The target is a DNA-binding response regulator from Betaproteobacteria.

Target sequence: MQTIVPQALLIIDDHPVYREALAEILLKQFSTLGIDIKTASNANDGITLVDASEKNWVILLDVLMPGLNGLAGIKVFKQKHSVAHVVSISGLDTQIWEPKVVAAGATLFLSKNYTSLNIFQKLKPLFEDFQSNKAQSVAIEDHKLRLTQRQLEVLQLIALGHPNKIIADYLDIKEQTVKIHINQIFKELRVFNRTQAVLKAQKHQLLTAENVVSNHTP

Starting nanobody sequence, numbered sequentially rather than by an antibody scheme: QVQLQESGGGLVQPGGSLRLSCSASGSLSGINIVGWYRQALGKQRELVANILSNGLKLYIDSVKGRFTISRDNAKNMVYLQMNSLKPEDTAVYFCNARRYIPDRKPRREDYWGQGTQVTVSS

All structures and outcomes here are computed predictions, not measurements.

Trial 1. Is changing the binder's L to I at both positions 52 and 58 predicted to favour binding or disfavour it?

Result: It disfavours it. In the parent sequence, the best design so far, these CDR2 leucines lie against a target helix, L52 on Q156 and L160, and L58 on L152 and Q156 as well as strand residue L207. The variant cannot be placed reliably. Isoleucine branches closer to the backbone and may fit less well, though either mutation could be responsible.

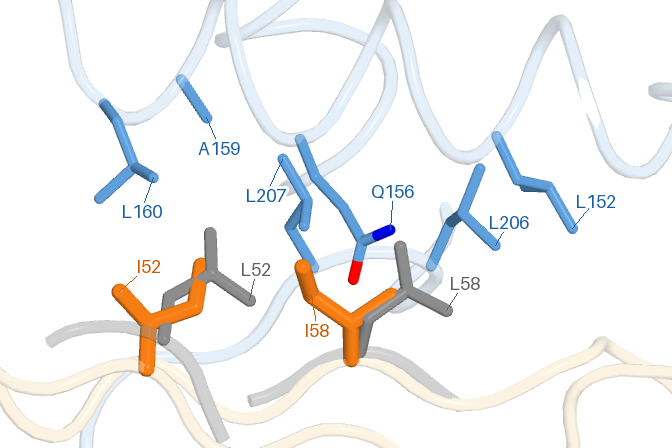
L to I at positions 52 and 58, overlaid on the parent pose, with old side chains gray, new ones orange and target residues, including L152, Q156 and L160, blue. Throughout, dashed lines are the polar contacts of just the one model drawn; the discussion ignores those that don't recur across predictions.

Trial 2. If built, would a variant with R to K at position 99 beat the parent sequence at binding?

Result: Probably not; they are predicted to be even, and R99 stays. Neither side chain at this CDR3 position touches the target consistently, which may explain the indifference.

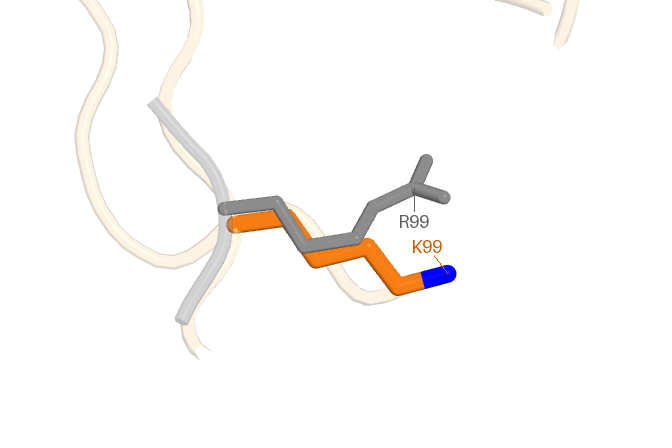
R to K at position 99, with no target residue near enough to draw.

Trial 3. Does N to S at position 54 strengthen the binder's hold?

Result: No, predicted binding weakens. N54 in CDR2 hydrogen-bonds to the backbone of target A159 and rests on L160. Serine leaves the binding mode uncertain, perhaps because it is too short to make that bond.

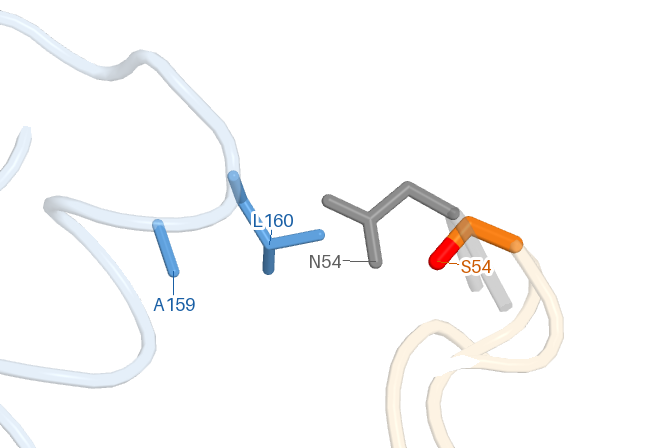
N to S at position 54, overlaid on the parent pose beside target A159 and L160.

Trial 4. With N to D at position 50, is predicted binding increased, decreased or unchanged?

Result: Decreased. N50 in CDR2 touches and hydrogen-bonds to target Q156, whereas the variant has no dependable placement. Aspartate has a similar shape but cannot donate a side-chain hydrogen bond, and its charge may be costly to bury.

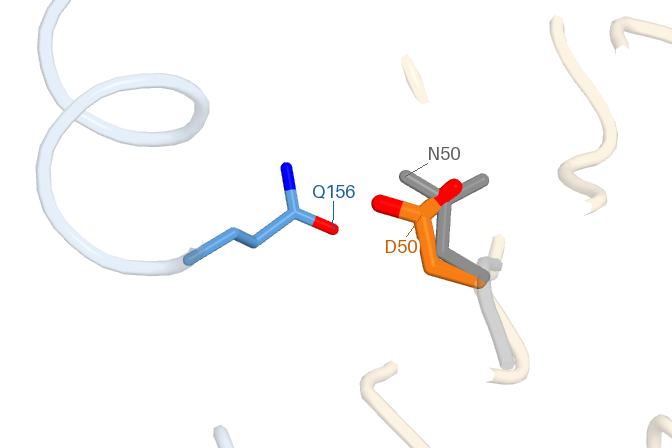
N to D at position 50, overlaid on the parent pose beside target Q156.

Trial 5. Does Y to R at position 100 favour binding or disfavour it?

Result: It is predicted to disfavour it. The ring of Y100 in CDR3 lies against target L157 and Y170. Flexible, charged arginine probably suits this largely nonpolar patch poorly, and no convincing complex emerges.

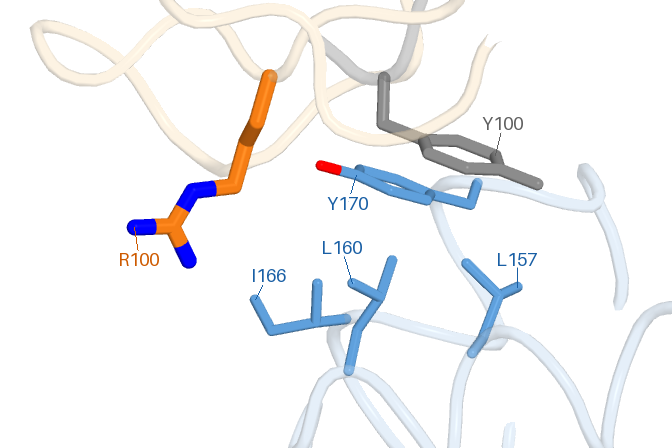
Y to R at position 100, with target L157, L160, I166 and Y170.

Trial 6. Would a binder with N to A at position 54 outdo the parent sequence?

Result: Probably not; it is expected to fall short. Its position on the target is unresolved, and alanine's methyl cannot replace the hydrogen bond to target A159. Together with serine, this suggests the site needs both the reach and the polarity of asparagine.

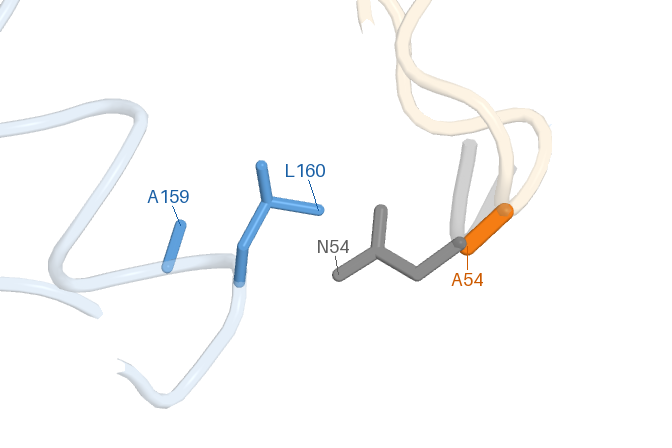
N to A at position 54, overlaid on the parent pose near target A159 and L160.

Trial 7. Does Y to N at position 100 tighten the binder's grip?

Result: No, modelled binding gets weaker. The variant finds no clear binding mode. Small, polar asparagine likely cannot cover target L157 and Y170 as the ring does.

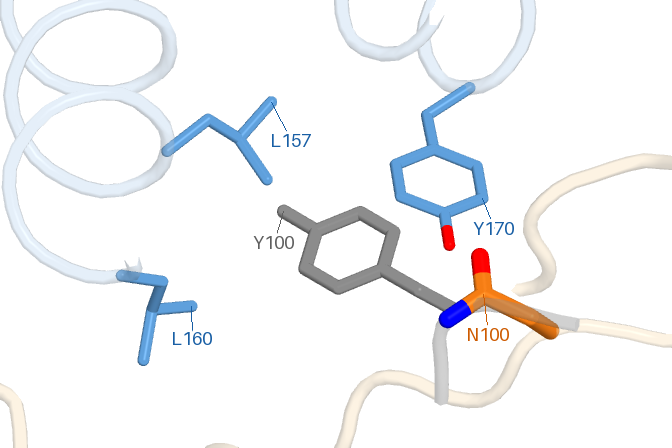
Y to N at position 100, overlaid on the parent pose with target L157, L160 and Y170.

Trial 8. Does L to D at position 56 leave predicted binding increased, decreased or unchanged?

Result: Decreased, so the starting design remains the parent sequence. L56 in CDR2 leans on target A209, and the variant cannot be positioned with confidence. A carboxylate is probably a poor partner for that nonpolar side chain.

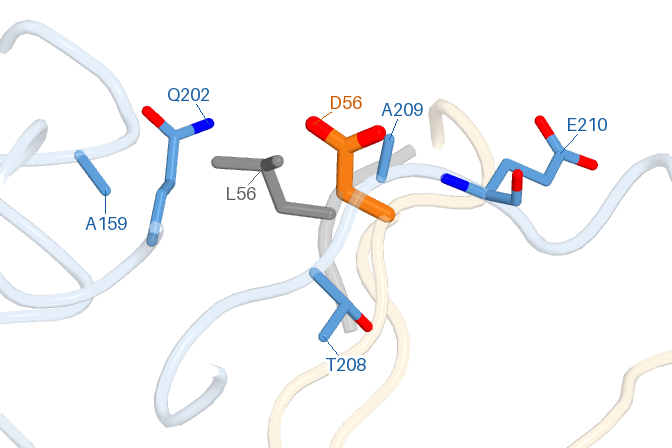
L to D at position 56, overlaid on the parent pose near target T208, A209 and E210.

Trial 9. Does K to L at position 57 favour binding or disfavour it?

Result: It is predicted to favour it, and L57 joins the parent sequence. K57 in CDR2 engages the target through a backbone-to-backbone hydrogen bond with T208. Leucine keeps that bond and adds packing against target A209 and E210, while binder framework residue R71 gains a salt bridge to E210. Both additions plausibly secure this stretch of the target.

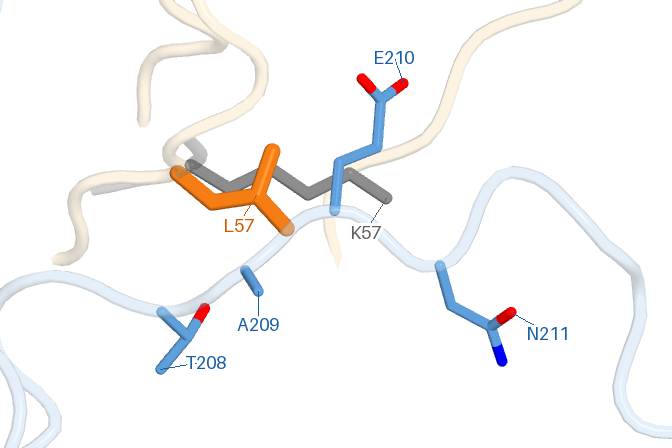
K to L at position 57, with target T208, A209, E210 and N211.

Trial 10. If built, would a variant with L to G at position 52 bind better than the parent sequence?

Result: Probably not; it is predicted to fall far short. Glycine removes the side chain that covers target Q156 and L160, and no reliable complex remains. It likely leaves a gap and may also loosen CDR2.

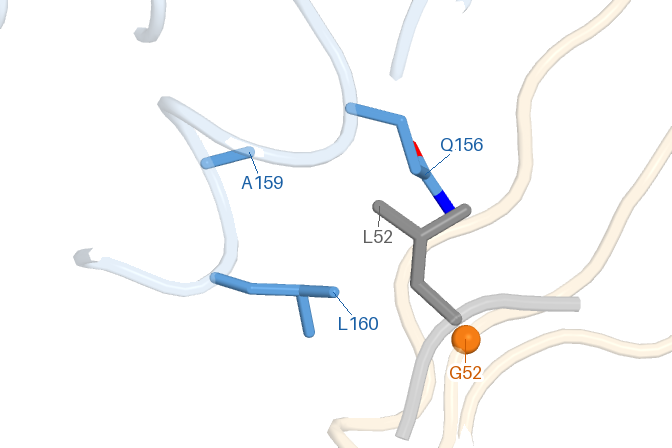
L to G at position 52, with target Q156, A159 and L160.

Trial 11. Do N to P at position 32 and L to I at position 56 together strengthen the binder's hold?

Result: No, computed binding is much weaker. N32 in CDR1 has no lasting target contact, and L56 now only grazes target residues such as V198, L207 and A209. The variant's placement is uncertain. Proline might distort CDR1, or isoleucine might crowd CDR2, but their effects cannot be separated.

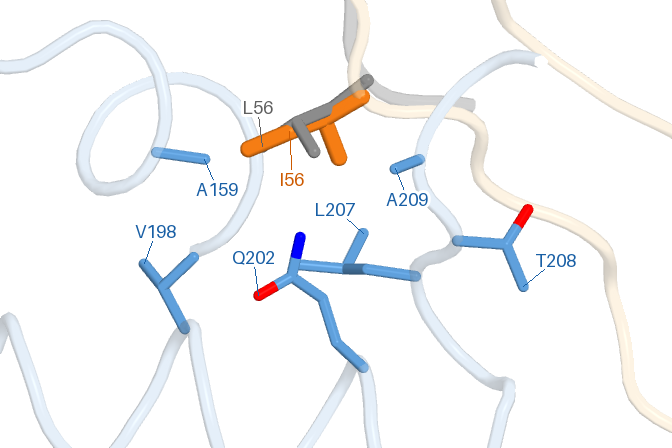
L to I at position 56, with target residues including V198, Q202, L207 and A209.

Trial 12. With L to K at position 57 and P to E at position 102, is predicted binding increased, decreased or unchanged?

Result: Greatly decreased, with no trustworthy pose. Restoring lysine gives up the leucine that contacts target A209 and E210. P102 in CDR3 only brushes target Y170, but replacing its rigid ring with a charged chain may add to the loss.

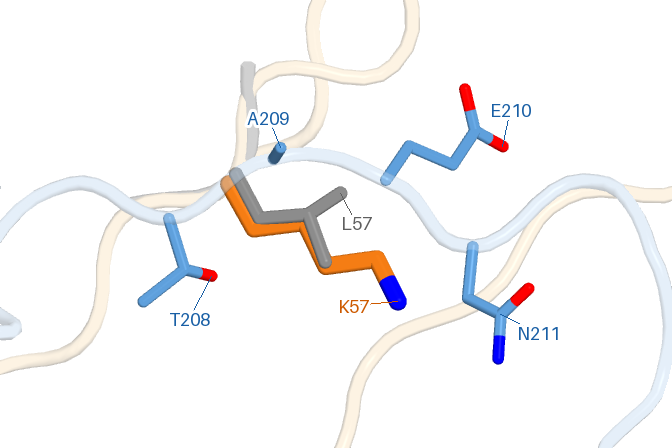
L to K at position 57, overlaid on the parent pose with target T208, A209 and E210.

Trial 13. Does L to T at position 57 favour binding or disfavour it?

Result: It is predicted to disfavour it strongly. The binder no longer settles in a clear position. Shorter, polar threonine probably cannot reproduce leucine's packing on target A209 and E210. That does not explain the size of the drop, since lysine also lacks this packing.

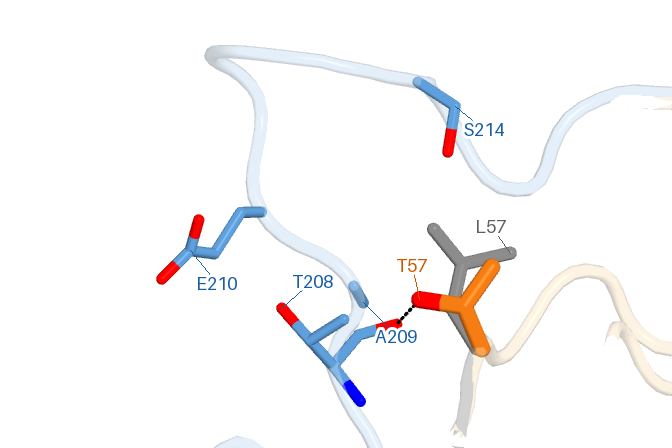
L to T at position 57, with target T208, A209, E210 and S214.

Trial 14. Would a binder with Y to W at position 100 beat the parent sequence?

Result: Probably not; it is expected to bind less well. Tryptophan keeps target Y170 but trades L157 for H162 and I166, and the binder shifts. Binder R108 gains contact with Y170 but loses its salt bridge to target E153, while binder L58 and P106 come off target L152 and Y170, respectively. The larger ring seems too bulky for the original fit.

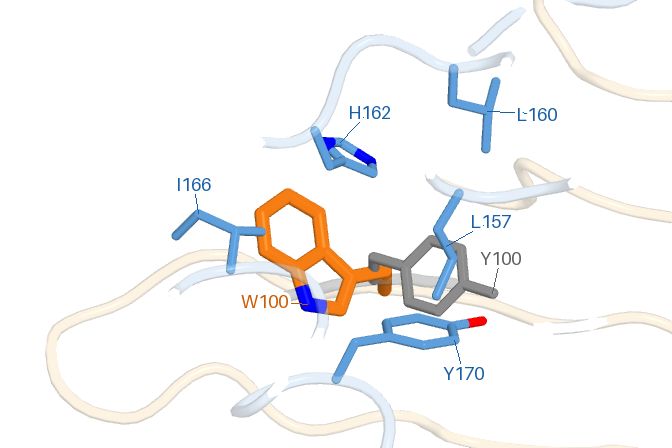
Y to W at position 100, with target L157, H162, I166 and Y170.

Trial 15. Does Y to V at position 59 strengthen the binder's hold?

Result: Yes, predicted binding strengthens, and V59 is carried forward. This CDR2 position keeps its main-chain hydrogen bond to the backbone of target L206, and neighbouring binder L58 now also presses against L206. Valine favours an extended backbone, so it may help by shaping this segment.

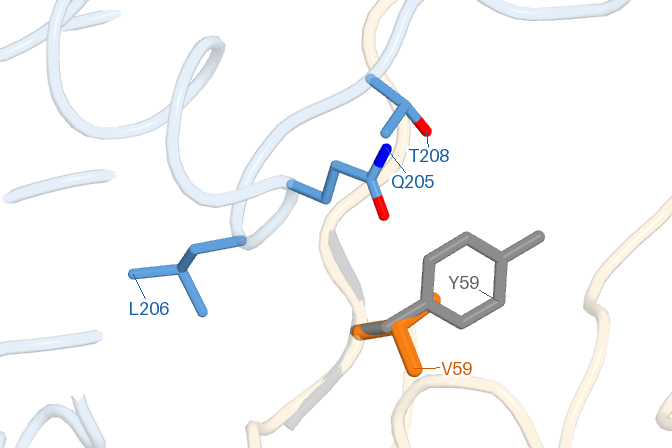
Y to V at position 59, with target Q205, L206 and T208.

Trial 16. With R to Q at position 98 and Y to F at position 100, is predicted binding increased, decreased or unchanged?

Result: Increased, and both CDR3 mutations are kept. R98 has a salt bridge to target E153 in the parent sequence, whereas Q98 makes no persistent contact. F100 retains target L157 and Y170 but drops the contact that Y100 has by now with L160, and binder R108 gains packing on Y170. These contacts do not clearly explain the gain, and neither mutation can be credited alone.

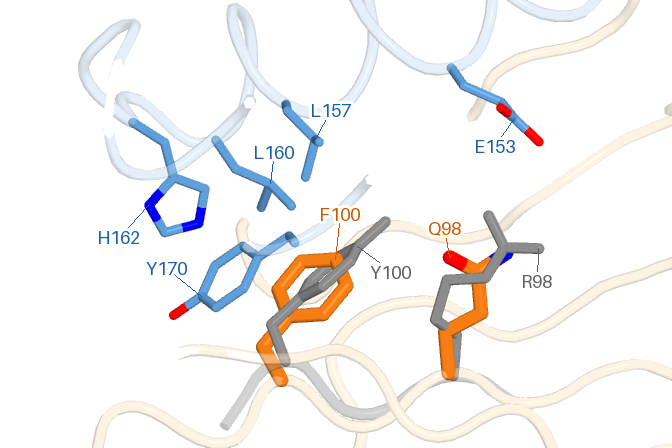
R to Q at position 98 and Y to F at position 100, with target E153, L157, L160 and Y170.

The best design combines L57, V59, Q98 and F100. It has a confidently modelled interface and is predicted to bind far better than the start.

Its sequence is: QVQLQESGGGLVQPGGSLRLSCSASGSLSGINIVGWYRQALGKQRELVANILSNGLLLVIDSVKGRFTISRDNAKNMVYLQMNSLKPEDTAVYFCNAQRFIPDRKPRREDYWGQGTQVTVSS

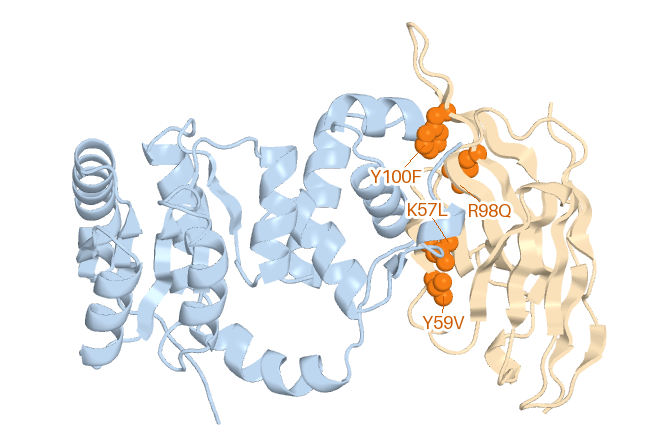
The whole final complex, with the target pale blue, the binder pale orange and side chains that differ from the start as orange spheres.

Against this target, the predictions favour a binder whose CDR2 engages two surfaces. On the helix bearing target Q156, A159 and L160, they favour neutral amides at binder positions 50 and 54 for hydrogen bonding, and leucine at 52 for packing. Along target L206 to E210, they favour backbone hydrogen bonds from binder positions 55, 57 and 59, with leucine at 57, valine at 59, L58 retained and R71 paired with target E210. In CDR3, they favour a single aromatic ring at position 100 against target L157 and Y170, with phenylalanine alongside Q98 doing best.

The predictions weigh against shortening residues 52 or 54, acids at 50 or 56, threonine or lysine at 57, and a charged, small polar or oversized residue at 100. The paired mutations at 52 and 58, at 32 and 56, and at 57 and 102 are also disfavoured, so even swaps of leucine for isoleucine deserve caution.